Side-chain variants of a minibinder against an actinomycete nitroreductase

The target is a nitroreductase from Actinomycetes: MGFRALVLTTTGAKTGAERTTPVGYFPDEDGSWLIVASANGAAGNPGWYYNIGAHPDKVRAEVDGRTVAVAPQQLRGPEREAAWKRITAAAPRFAQYQKKTDRELPIIRLTPQY

The starting minibinder has 74 residues: GMSREQLNEAIIRLMRLKQEKGPSISSAFREKAQQAFVLIEESGGDSDNDRIEELLEEAARYDSDAREILAEYQ

Here is the predicted structure of the unmutated complex.
């Protein structure tokens, strides 16, 4: 039952430099992974969120020692709402992050590209 | 102290160590490493770097390979 984290590699939106950061994840259907751009409820999104937006074709995830390219998709509407319910049930701290800010915390699905 | 870039690198290396060792790794190591990871996730900048470093050092007290990893940043 350890924590679930992946190593996310993105390309800097302005710099073009590779950036790696550990990010908590939640398994999703069909072997994809969900990540949340929470930044602890801060007013702004984390850097990797903007990097994904700028360079969606240059995203990789390392899970369980394996690195794969991933296709990122921001969830919206009812799909986002359903994912949020599952995430906050599994990790209640995300509900607390949401209370700290007026921005809706983005949820990104990472689909492995084998 | 360690920069945020160094803290990210160190935590990634400890996550890999945890993966390699599986169930044999100390529960105390897992708890402290998880606390450091959550604080990185919670941090909006460099404001918590000293506390993150402290948690990593506490985790490393429970694993000699983790101590060697952190020693590289001295």
């Amino acid at each position: 039952m350890g924590f679930r984290a992946l190593v996310l590699t993105t390309t800097g939106a302005k710099t073009g430099a590779e950036r790696t950061t550990p990010v908590g994840y939640f398994p999703d259907e069909d072997g994809s992974w969900l990540i949340v751009a929470s930044a602890n409820g801060a007013a702004g999104n984390p850097g990797w969120y903007y990097n994904i937006g700028a360079h969606p074709d240059k995203v990789r995830a390392e899970v369980d020692g394996r690195t794969v390219a991933v296709a990122p998709q921001q969830l919206r509407g009812p799909e986002r709402e359903a994912a949020w319910k599952r995430i906050t049930a599994a990790a209640p701290r995300f509900a607390q992050y949401q209370k700290k800010t007026d921005r809706e915390l983005p949820i990104i699905r990472l689909t492995p590209q084998y | 102290g360690m920069s945020r870039e160094q803290l990210n690198e160190a935590i990634i290396r400890l996550m890999r160590l945890k993966q390699e060792k599986g169930p044999s790794i100390s529960s105390a190591f897992r708890e402290k490493a998880q606390q450091a990871f959550v604080l990185i996730e919670e941090s909006g900048g460099d404001s918590d770097n000293d506390r993150i470093e402290e948690l990593l050092e506490e985790a490393a007290r429970y694993d000699s390979d983790a101590r060697e990893i952190l020693a590289e940043y001295q």

All structures and changes in binding described here are computed predictions, not laboratory measurements.

The first candidate, combining M15I, A33F and Q34L, is predicted to be a large improvement. On the binder's first helix, M15 lies against target F3, A5 and L6, whereas I15 meets A5 and P22. On the second helix, F33 rests on target F3, which alanine only grazed, and L34 keeps glutamine's contact with that ring. A more hydrophobic enclosure for F3 may explain the gain, although no single mutation can be credited. All three enter the working design.

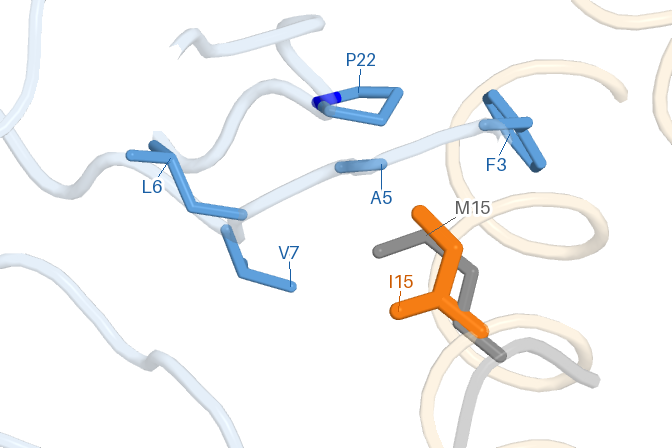
M15I beside target F3, A5, L6 and P22, with the old side chain gray, the new one orange and target residues blue. In every panel, a dashed line is a polar contact in that particular model; the text follows the consensus of the predictions, so the two can differ.

If Q19M is made in this design, predicted binding goes down. Q19, on the first helix, touches target loop residue D64, and methionine reaches V63 as well. Binder K18 gains a hydrogen bond to the target's F3 backbone, while binder N8 leaves target P22. These mixed changes do not clearly explain the loss, and the mutation is dropped.

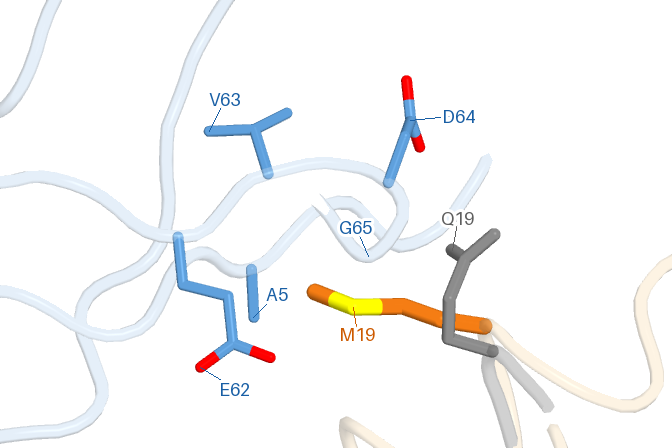
Q19M with target E62, V63, D64 and G65.

Following R16N, the target is expected to be bound far less well than by the working design. R16 extends from the first helix to form a salt bridge with target E62. The short, neutral asparagine only brushes target R4 and A5, and the binder sits differently, suggesting that the charge pair helps fix its orientation. Arginine stays.

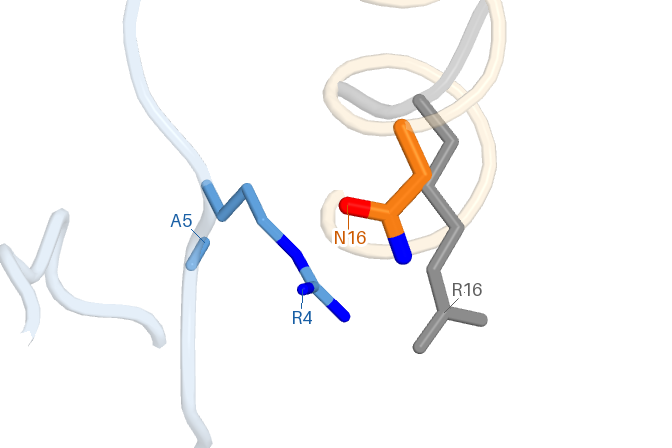
R16N near target R4 and A5, with the earlier binder superposed on the new pose.

Were the binder to take on I12Q, R16K and S43E, the predicted result would be a large loss of binding. In the working design, I12 on the first helix covers target V7, T20, T21 and P22, R16 pairs with target E62, and loop residue S43 skims target A39 and N40. The candidate cannot be placed reliably, so its contacts are unknown. Added polarity at 12 or a shorter reach at 16 could be responsible, and none of the three is kept.

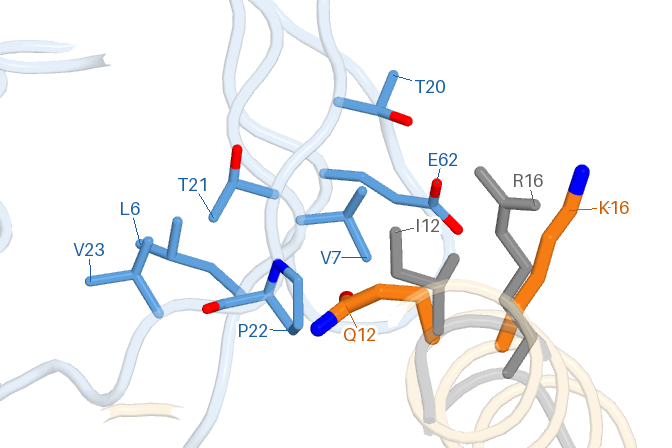
I12Q and R16K, overlaid on the earlier pose, with target V7, T20, P22 and E62.

If the binder undergoes E5D, N8Q and E42A, its complex is predicted to form about as readily as before. On the first helix, position 5 has no lasting contact either way, while Q8 keeps target P22 and adds T21 and a hydrogen bond to the T20 backbone. On the second, position 42 exchanges target Y97 for N40. The effects may be small or may cancel, and the working design is unchanged.

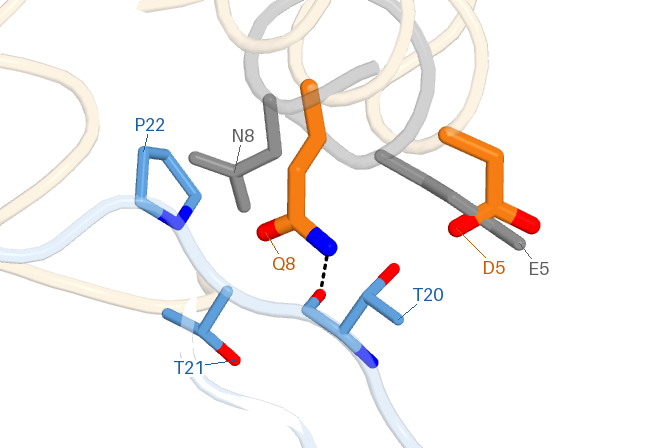
N8Q and E5D with target T20, T21 and P22.

The combination of R16W, L34F and F37A is predicted to be a major setback. It removes the charge that pairs with target E62, enlarges a side chain resting on target F3, and deletes a ring spanning target F3, A5, P22, V23 and G24. No dependable bound arrangement emerges, so the contacts cannot apportion the loss. The candidate is set aside.

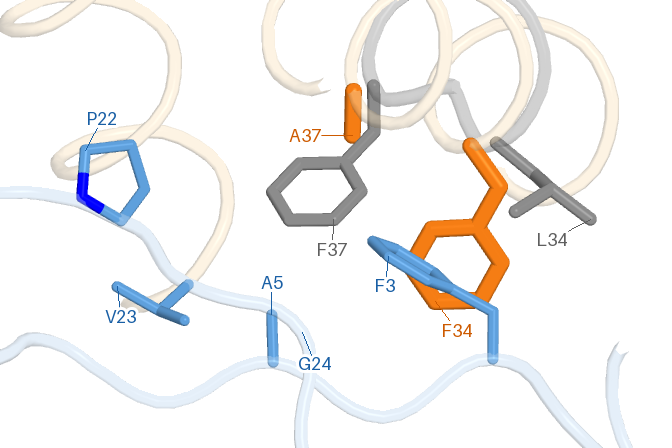
F37A and L34F, overlaid on the earlier pose, with target F3, A5 and P22 to G24.

If F37A is made alone, modelled binding falls sharply. Of the broad patch that phenylalanine covers from the second helix, alanine retains only target F3. Binder E41 also loses its salt bridge to target R93 and its hydrogen bond to Y97. A methyl group presumably leaves this largely nonpolar surface poorly covered, which could also account for the preceding result. F37 is retained.

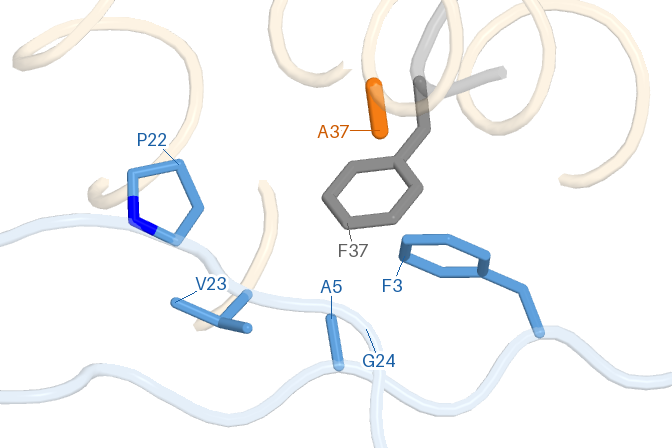
F37A with target F3, A5, P22, V23 and G24.

Following I15E, V38S and E41W, the target is predicted to be held much more weakly. Beforehand, I15 contacts target A5 and P22, while on the second helix V38 leans on target R93 and E41 bonds to R93 and Y97. The candidate's position on the target is too uncertain to interpret. A carboxylate among nonpolar groups is a plausible cost, as is the lost salt bridge, but neither is isolated. All three mutations are discarded.

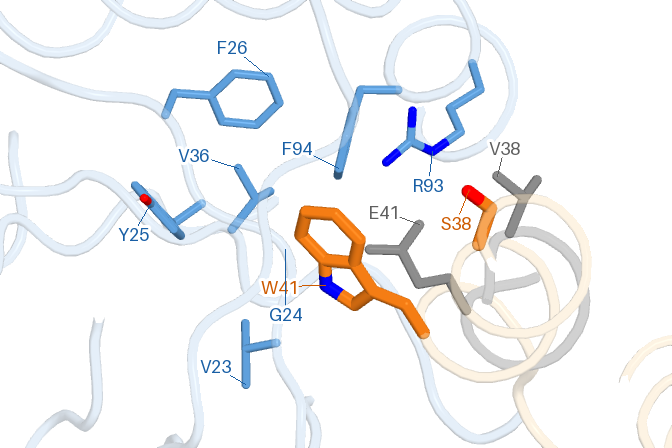
E41W and V38S, overlaid on the earlier pose, with target G24, Y25, F26, R93 and F94.

Were the binder to acquire A10I, the expected result would be little change in binding. Neither residue at this first-helix position stays in contact with the target, so the added hydrophobic bulk apparently has nothing there to cover. Alanine remains.

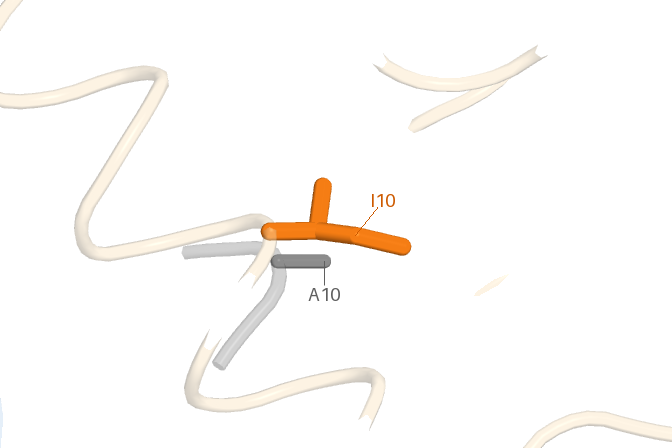
A10I, with no target residue near enough to draw.

If the binder undergoes Q19A, the complex is predicted to form more readily. Alanine touches target D64 just as glutamine does, so the contacts alone give no reason. Since methionine fares worse than glutamine, a small side chain may fit best beside this loop, and alanine's preference for helices may also help. Q19A joins the working design.

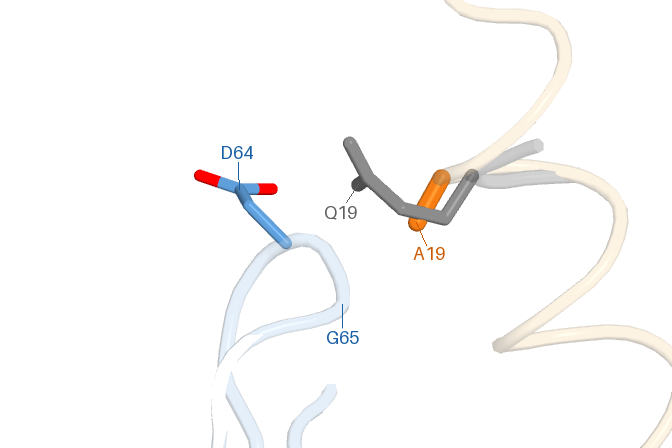
Q19A with target D64 and G65.

V38D is expected to be a severe setback. Valine rests against target R93, and aspartate forms a salt bridge with it. Nearby, binder E41 gains a hydrogen bond to the target's G24 backbone but loses its hold on Y97. The new charge pair may not repay the cost of stripping water from aspartate, which also suits helices poorly. V38 is kept.

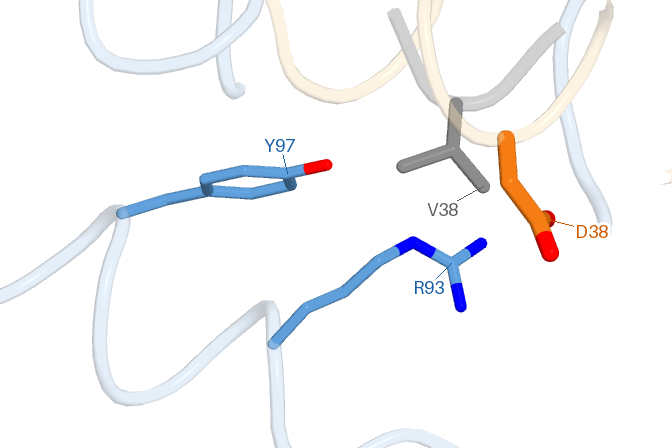
V38D with target R93 and Y97.

If I15L, A28G and F33L are made together, computed binding declines. L15 keeps target A5 but exchanges P22 for F3, L33 still touches target F3, and binder E41 loses its hydrogen bond to target Y97. Position 28 has no persistent contact before or after, though glycine could loosen the second helix. Altered packing and added flexibility are both possible causes, and the working design stands.

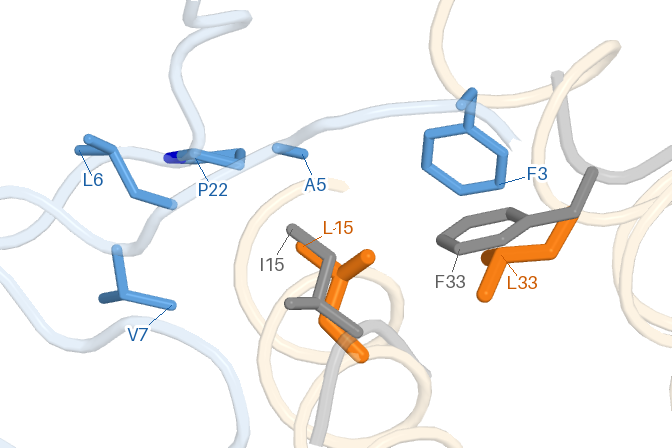
I15L and F33L with target F3, A5 and P22.

Following I40F, the target is predicted to be bound better than by the working design. I40, on the second helix, makes no sustained contact, whereas phenylalanine reaches target P22, and aromatic rings often pack well against proline. Binder N8 trades target P22 for a hydrogen bond to the T20 backbone, binder E41 trades target Y97 for one to the G24 backbone, and binder E42 now hydrogen-bonds to Y97. Both the ring and these adjustments may contribute, and I40F is carried forward.

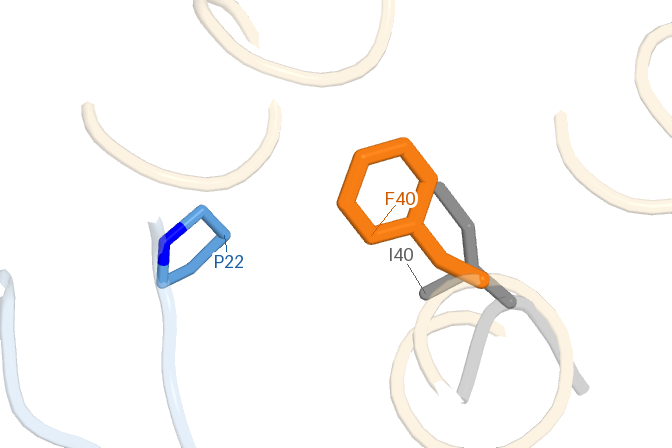
I40F with target P22.

Were the binder to take on G44D, predicted binding would be essentially unchanged. This loop glycine only just reaches target N40, and aspartate makes no regular contact, so little seems to be lost or gained. The mutation is not adopted.

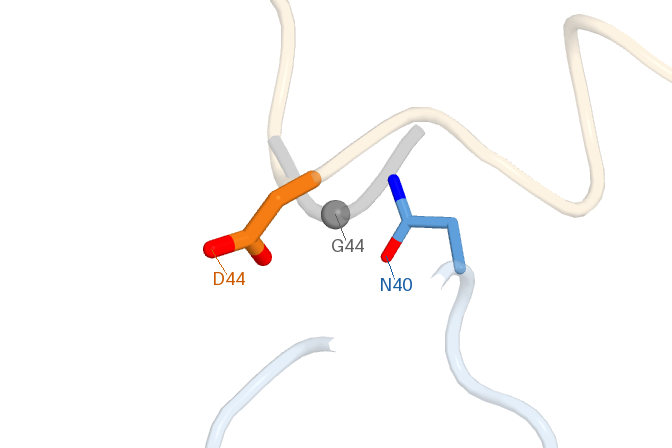
G44D with target N40.

If the binder undergoes R16P, the complex is expected to form far less readily. The packing and salt bridge with target E62 disappear, and proline offers no stable contact in their place. It may also distort the first helix, but the large loss with asparagine points to the missing arginine as a shared cause. R16 is retained.

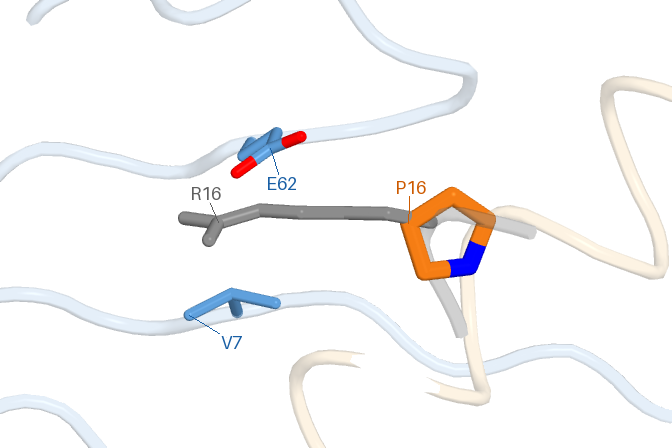
R16P with target V7 and E62.

F33R is predicted to be a large setback. Arginine still lies against target F3, but binder K18 no longer does. A flexible, charged side chain is probably a poorer partner for that ring than phenylalanine, and it may repel the lysine. The working design keeps F33.

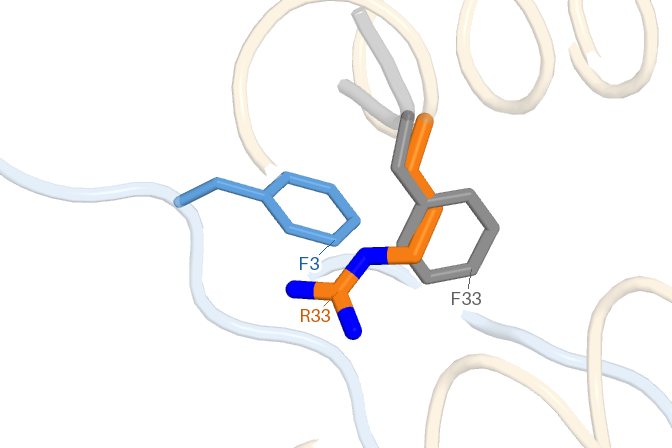
F33R with target F3.

The best design overall carries M15I, Q19A, A33F, Q34L and I40F. Its interface is modelled with confidence, and it is predicted to bind far better than the start.

Its sequence is: GMSREQLNEAIIRLIRLKAEKGPSISSAFREKFLQAFVLFEESGGDSDNDRIEELLEEAARYDSDAREILAEYQ

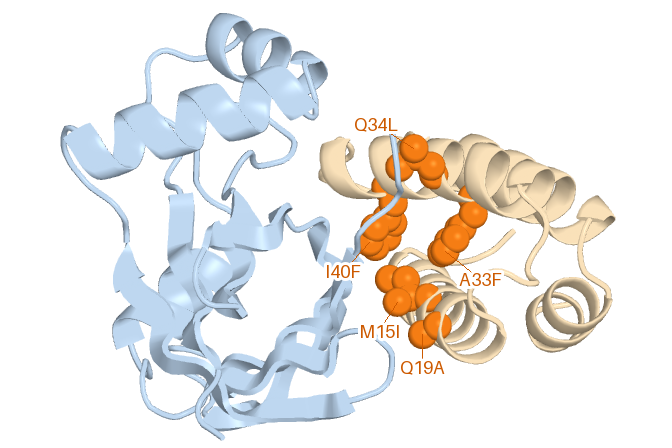
The final complex, with the target pale blue, the binder pale orange and side chains that differ from the start as orange spheres.

The predictions favor a hydrophobic binder face over target F3, A5, V7 and P22 to G24. Phenylalanine suits binder positions 33, 37 and 40, each supported by a single mutation: F33 meets target F3, F40 meets target P22, and F37 spans both. Binder I11, I12, I15 and L34 complete this face with aliphatic side chains, although their separate contributions are untested. Around it, the predictions favor arginine at 16 to pair with target E62, a small residue at 19 beside target D64, and valine over aspartate at 38 against target R93. Binder N8, K18, E41 and E42 supply hydrogen bonds of unestablished individual value.

The changes to avoid, on the same predictions, are shrinking F37, removing the arginine at 16, and introducing arginine at 33 or aspartate at 38, even though the latter creates a salt bridge. The mutations tried at positions 10 and 44, which have little contact with the target, leave expected binding about where it was.